The target is a bacterial CMP/dCMP-type deaminase domain-containing protein.

Target sequence: MSRSALKDDVFLRMALELSRLGTCCRLKVGCVLLRADGGLASGGYNGALPGMAHCTPETCGPGMRCLHTSHAEENALGFCDGAVHTAYVTDEPCLTCTRALVRRGVRRVVFLRPYASIAEQERAEREGILAHFGVSWEHLDLHGQPTA

Starting minibinder sequence: GLSFEEAIELAKEEARKLSPEEQEKAKEEFLKAFMGGVPFSFDDDGDYSSPEKRPPLLFAAILLLN

All structures here are computed, and every verdict on binding is a prediction drawn from a modeled interface, not a measurement.

## Mutant 1: I8S/K27T/F30L/L63Y

With I8S/K27T/F30L/L63Y, the modeled complex seems far more loosely bound than that of the starting design, which remains the parent sequence. In the parent, binder Lys27 forms a salt bridge with target Glu17, while binder Phe30 and Leu63 both rest against target Met14. Binder Ile8 only grazes target Leu6. The mutant cannot be placed reliably, so its contacts are unknown. Removing the charge and reshaping the hydrophobic packing are both plausible causes.

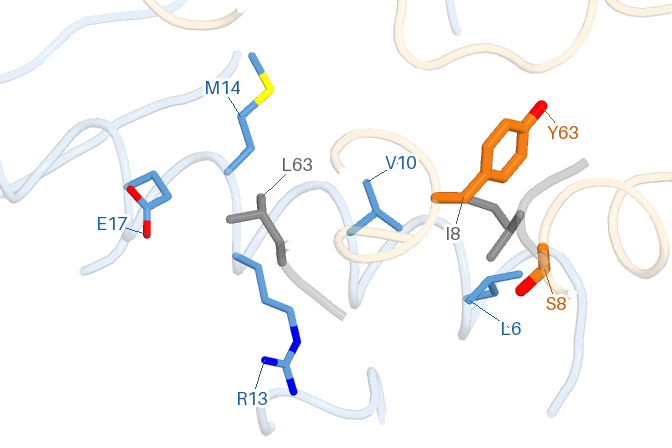
L63Y and I8S are overlaid on the parent's pose near target Leu6, Val10, Arg13, Met14 and Glu17, with old side chains gray, new ones orange and target residues blue. In every panel, a dashed line is a polar contact in that particular model; only those that persist from model to model count as bonds in the text.

## Mutant 2: D44Y/L63Y

Carrying D44Y/L63Y, the complex is predicted to be less stable than that of the parent sequence. Binder Asp44 originally pairs with target Lys7, and binder Leu63, on helix 3, fits against target Arg13, Met14 and Glu17. No dependable binding mode emerges for the mutant. Tyrosine cannot supply the salt bridge at position 44 and may be too bulky at 63.

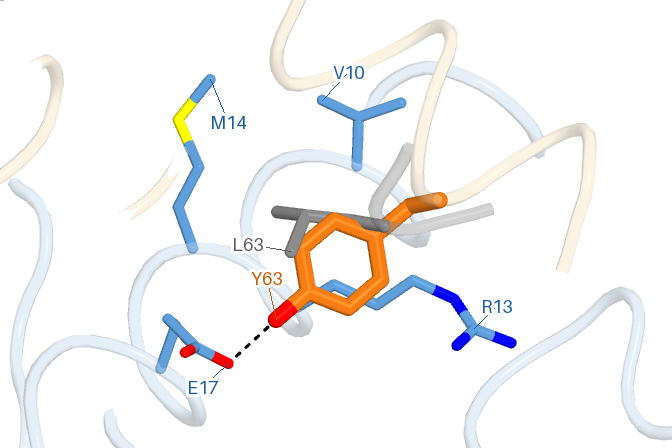
L63Y is shown beside target Val10, Arg13, Met14 and Glu17.

## Mutant 3: L64E/N66Q

The computed effect of L64E/N66Q on binding is unfavorable. Binder Leu64 lies against target Leu6, Asp9 and Val10, whereas the binder's terminal Asn66 hardly reaches target Arg13. The mutant's placement is uncertain, but L64E is the likelier cause, since it would put a carboxylate beside two hydrophobic side chains and another acid.

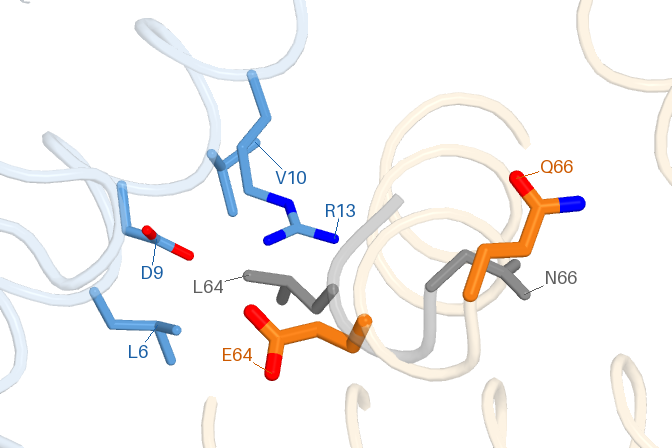
L64E and N66Q appear with target Leu6, Asp9, Val10 and Arg13.

## Mutant 4: K53E/P55F

The predicted affinity of K53E/P55F is higher than that of the parent sequence, and both substitutions are carried forward. Neither of these helix 3 positions makes a lasting target contact, before or after. Elsewhere, binder Phe42 gains packing against target Leu40, while binder Glu5 loses contact with target Arg3 and binder Asp44 loses its salt bridge to target Lys7. These contacts do not readily explain the gain. Replacing proline may steady the helix, but that substitution is not tested alone.

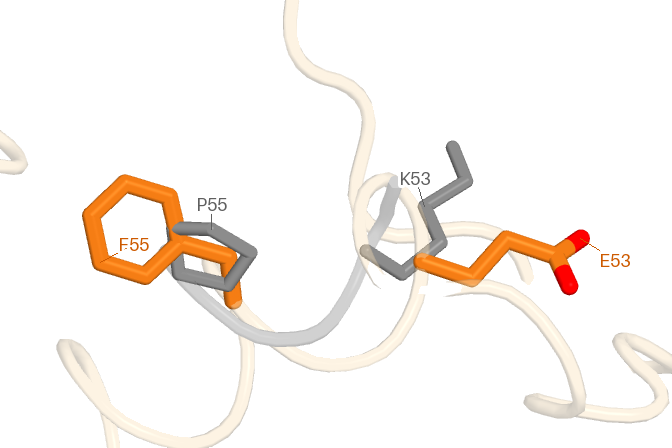
K53E and P55F are shown with no target residue near enough to draw.

## Mutant 5: I8V/K27G/L31Y/L64M

With I8V/K27G/L31Y/L64M, the complex is expected to be much more loosely bound. In the parent sequence, binder Ile8 and Leu64 both meet target Leu6, binder Leu31 lies against target Glu17 and Leu18, and binder Lys27 pairs with that glutamate. The mutant has no trustworthy pose. Glycine removes the charge and may destabilize helix 2, although the three altered hydrophobic side chains could matter as much.

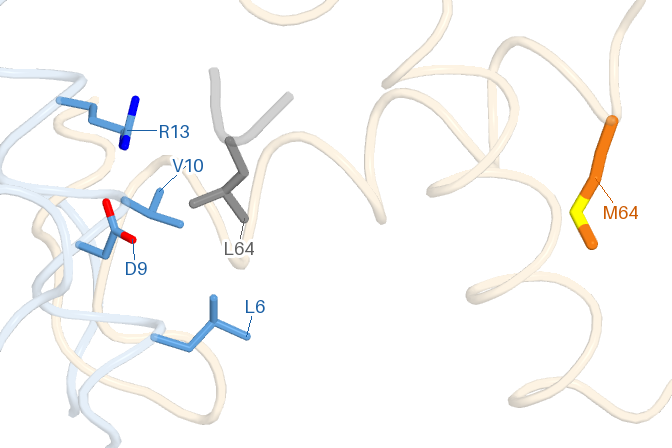
L64M is overlaid on the parent's pose beside target Leu6, Asp9, Val10 and Arg13.

## Mutant 6: F34V/F42L/F59R/L64Q

The modeled complex carrying F34V/F42L/F59R/L64Q appears far less stable than the parent's. Before substitution, binder Phe34 spans target Met14, Leu40, Ser42 and Gly43, binder Phe42 meets target Phe11 and Leu40, and binder Phe59 covers target Met14. Two of these side chains shrink, the third becomes charged, and binder Leu64 turns polar. No reliable arrangement is found, probably because so much hydrophobic surface disappears at once.

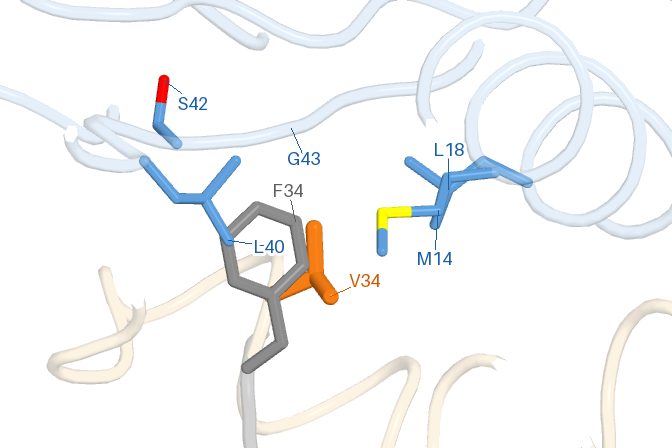
F34V is shown among target Met14, Leu18, Leu40, Ser42 and Gly43.

## Mutant 7: G36A/D44N/L57M

G36A/D44N/L57M has a favorable predicted effect on binding, and all three substitutions join the parent sequence. Binder positions 36 and 57 hold no steady target contact in either form, and loop residue 44 trades a glancing contact with target Lys7 for one with target Arg3. Binder Glu24 gains a salt bridge to target Arg20, while binder Phe30 leaves target Met14. The benefit may be indirect, as alanine suits a helix better than glycine does, but no single substitution can be credited.

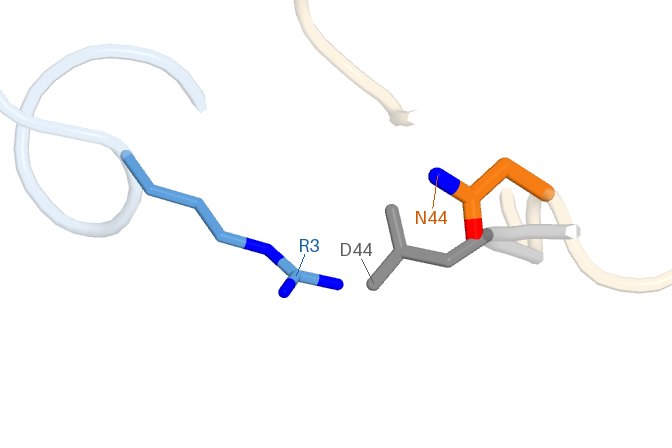
D44N appears near target Arg3, with the previous binder overlaid on the new pose.

## Mutant 8: E5Y/E24G/L63W

Compared with the parent sequence, E5Y/E24G/L63W has a much lower computed affinity. Binder Glu5 had rested on target Leu6, and binder Glu24 had paired with target Arg20, an interaction glycine cannot make. Tryptophan also demands much more room than binder Leu63 occupies beside target Arg13, Met14 and Glu17. Crowding would fit both earlier L63Y mutants, though this model is too uncertain to show it.

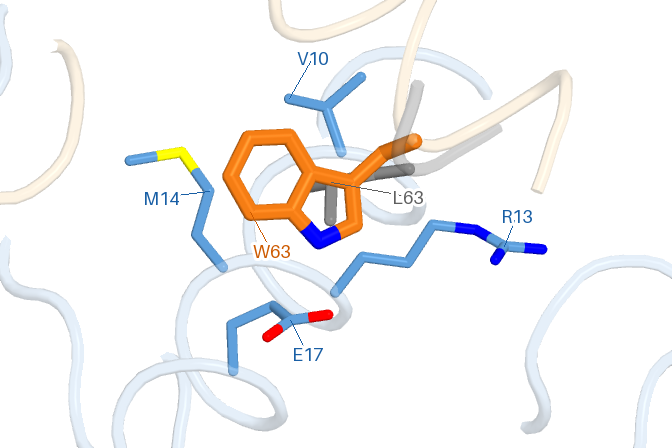
L63W is drawn with target Val10, Arg13, Met14 and Glu17.

## Mutant 9: F4L/E24W/K27H

With F4L/E24W/K27H, the predicted complex seems far more loosely bound. In the parent sequence, binder Phe4 on helix 1 lies across target Leu6 and Lys7, and binder Glu24 and Lys27 pair with target Arg20 and Glu17, respectively. The mutant settles into no clear position. Neither tryptophan nor a mostly neutral histidine should preserve those salt bridges, and leucine offers less surface than the ring it replaces.

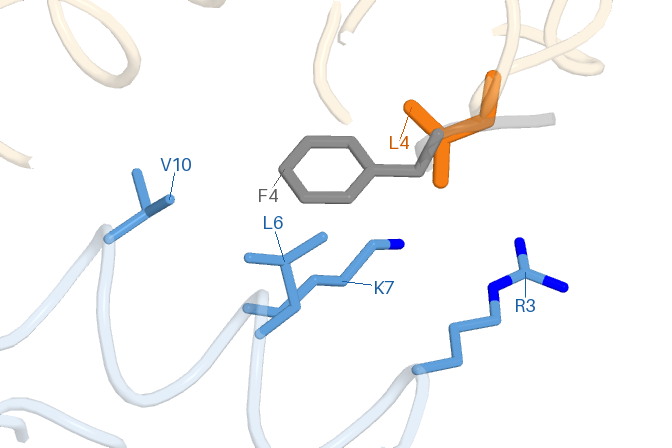
F4L is overlaid on the parent's pose near target Arg3, Leu6, Lys7 and Val10.

## Mutant 10: A26V/K32R/F34L/G46V

Carrying A26V/K32R/F34L/G46V, the modeled complex appears more stable, and this mutant becomes the parent sequence. Of the four positions, only 34 contacts the target consistently. Leucine there keeps target Leu40 and Ser42 but gives up target Met14 and Gly43. Binder Phe30 and Phe42 now meet that methionine, and the Phe42 backbone hydrogen-bonds to target Lys7, although binder Glu24 loses its salt bridge. The smaller side chain may let neighboring rings settle against the target, but the other three substitutions could also contribute.

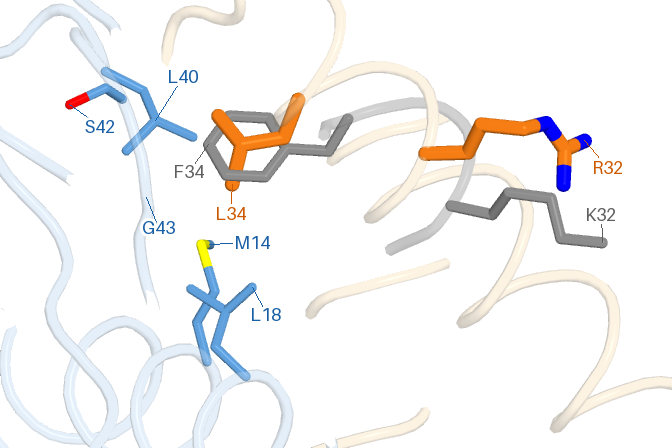
F34L and K32R are shown with target Met14, Leu18, Leu40, Ser42 and Gly43.

## Mutant 11: F4E/F30W/L34T

The predicted effect of F4E/F30W/L34T is strongly unfavorable. Three hydrophobic contacts of the parent sequence are affected: binder Phe4 with target Leu6 and Lys7, binder Phe30 with target Met14, and binder Leu34 with target Leu40 and Ser42. The replacements are, in turn, charged, larger, and shorter and more polar. Without a credible pose, their effects cannot be told apart.

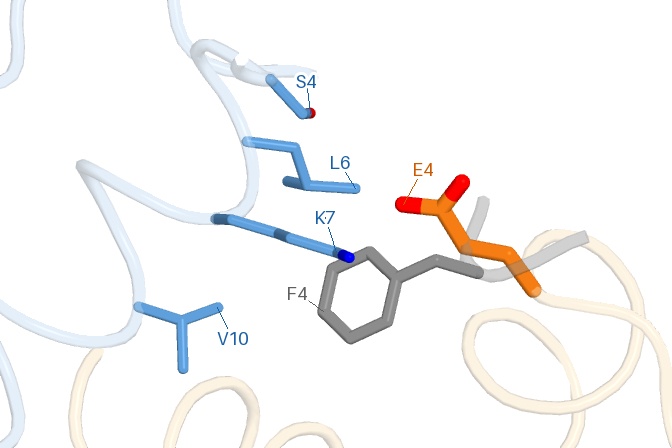
F4E is overlaid on the parent's pose beside target Ser4, Leu6, Lys7 and Val10.

## Mutant 12: M35L/D43S/P51K/E53G

The expected affinity of M35L/D43S/P51K/E53G is about the same as that of the parent sequence, which is retained. Binder Met35 reaches target Leu18, Gly43, Tyr45 and Phe79. Of these, leucine keeps only Leu18 and Tyr45, but binder Leu34 picks up target Gly43, perhaps compensating. Binder residue 43 still just brushes target Lys7, and positions 51 and 53 remain without steady contacts.

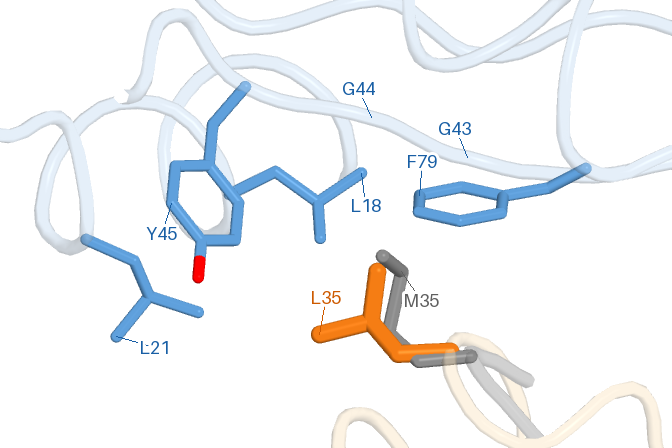
M35L appears among target Leu18, Leu21, Gly43, Gly44, Tyr45 and Phe79.

## Mutant 13: L34S/F59V/L63E

With L34S/F59V/L63E, the computed complex seems much more loosely bound. Binder Phe59 and Leu63 both cover target Met14 in the parent sequence, and binder Leu34 adjoins target Leu40 and Ser42. The new contacts cannot be modeled with confidence. Serine and valine presumably leave hydrophobic surface uncovered, while glutamate at 63 could be repelled by target Glu17, despite the nearby target Arg13.

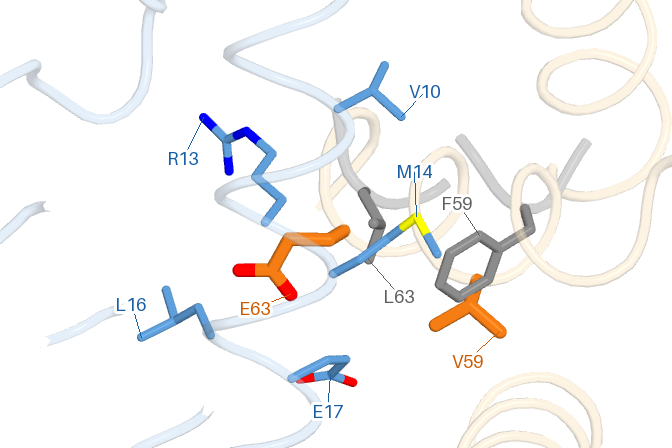
L63E and F59V are drawn with target Val10, Arg13, Met14, Leu16 and Glu17.

## Mutant 14: L31K/D43Q/F59W/L63I

The complex carrying L31K/D43Q/F59W/L63I is predicted to be far less stable than the parent's. Binder Lys31 keeps the leucine's contacts and adds a salt bridge to target Glu17, binder Trp59 still meets target Met14, and binder Gln43 stays marginal. Binder Ile63 retains its neighbors but loses the backbone hydrogen bond to target Arg13. Packing is also lost between binder Lys27 and target Glu17, and between binder Leu64 and target Asp9. A β-branched isoleucine or a larger ring may shift helix 3, and the new salt bridge evidently does not offset the losses.

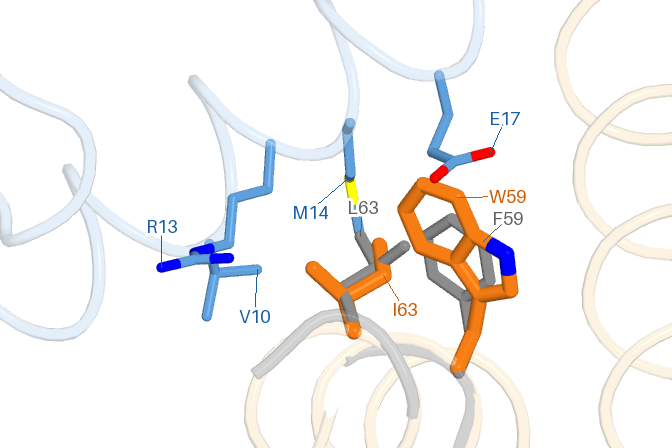
L63I and F59W are shown against target Val10, Arg13, Met14 and Glu17.

## Mutant 15: I8V/A60L/L64A

I8V/A60L/L64A has a strongly unfavorable effect on modeled binding. Binder Val8 now rests on target Leu6, and binder Leu60 meets target Val10 as alanine did. Binder Ala64, however, scarcely reaches target Leu6, Asp9 and Val10. Two hydrogen bonds of the parent sequence also vanish, from binder Asn44 to target Lys7 and from the binder Leu63 backbone to target Arg13. Added bulk at 60 may hold the helix away while truncation at 64 leaves a gap.

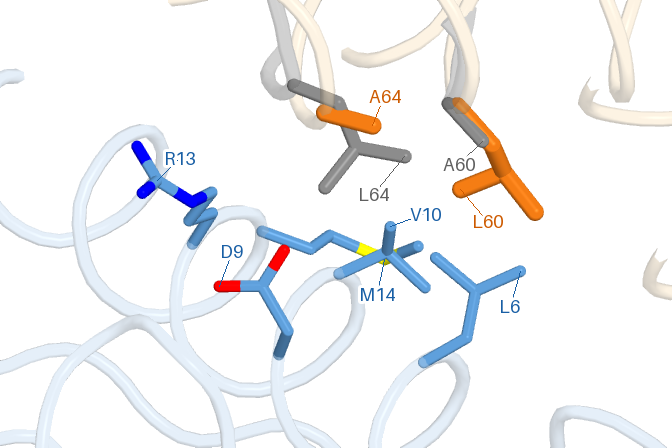
L64A and A60L appear beside target Leu6, Asp9, Val10, Arg13 and Met14.

## Mutant 16: F4D/N44E

The predicted affinity of F4D/N44E is far lower than that of the parent sequence. Binder Phe4 lies against target Leu6 and Lys7, and binder Asn44 hydrogen-bonds to the same lysine. Two acids might be expected to attract that residue, yet no convincing pose results. As in the F4L and F4E mutants, loss of the ring's broad nonpolar face is a reasonable explanation.

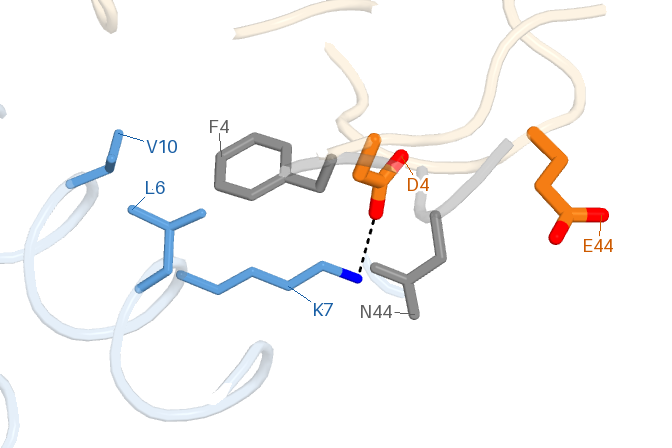
F4D and N44E are shown near target Leu6, Lys7 and Val10.

## Mutant 17: K12I/L64K

With K12I/L64K, the modeled complex seems far more loosely bound. Binder position 12 has no lasting target contact in either form. Binder Lys64 keeps the leucine's contact with target Leu6 and forms a salt bridge with target Asp9, but no longer covers target Val10. An ion pair thus appears to be a poor exchange for hydrophobic packing here, although an effect of K12I on the binder's fold cannot be excluded.

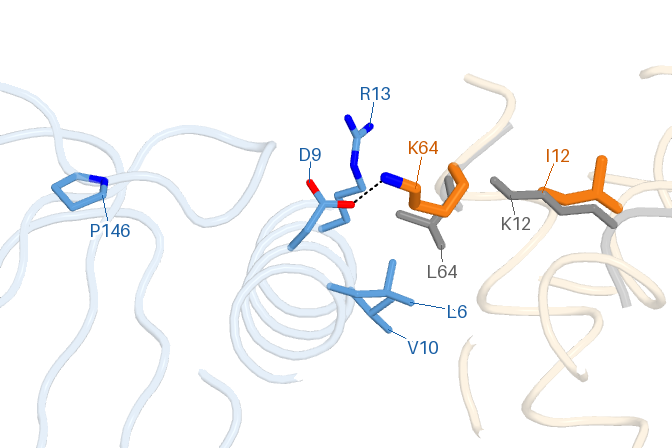
L64K and K12I are drawn with target Leu6, Asp9, Val10, Arg13 and Pro146.

## The resulting design

The best design is mutant 10, which is predicted to bind far better than the starting sequence, through a confidently modeled interface. Its accumulated substitutions are A26V/K32R/F34L/G36A/D44N/G46V/K53E/P55F/L57M.

Final sequence: GLSFEEAIELAKEEARKLSPEEQEKVKEEFLRALMAGVPFSFDNDVDYSSPEERFPMLFAAILLLN

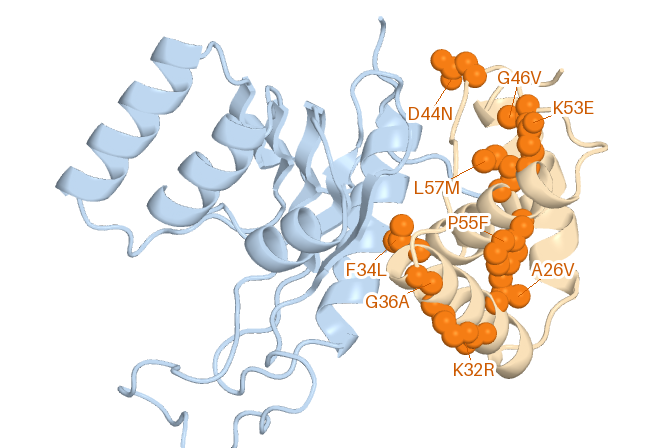
The whole final complex is shown with the target pale blue, the binder pale orange and side chains that differ from the start as orange spheres.

The predictions favor a binder that covers the target helix bearing Leu6, Val10, Met14 and Leu18 with closely fitted hydrophobic side chains. On the binder, this means phenylalanine at 4, alanine at 60 and leucine at 64 near target Leu6 and Val10, with phenylalanines at 30, 42 and 59 and leucine at 63 around target Met14. Binder Leu31, Leu34 and Met35 extend the patch toward target Leu18, Leu40 and the adjoining strand. Position 34 also accommodates phenylalanine, and 35 leucine. The favored polar contacts join binder Lys27 to target Glu17, binder Asn44 and the Phe42 backbone to target Lys7, and the binder Leu63 backbone to target Arg13.

The predictions disfavor charged or small polar residues within this patch, even where a salt bridge forms, and every mutant that replaces binder Phe4, Lys27, Phe59, Leu63 or Leu64 fares worse. Because substitutions always come in groups, these preferences remain inferences. Seven of the nine retained substitutions lie at positions without steady target contact, so the models favor preserving the central contacts while varying the helices and loops that support them.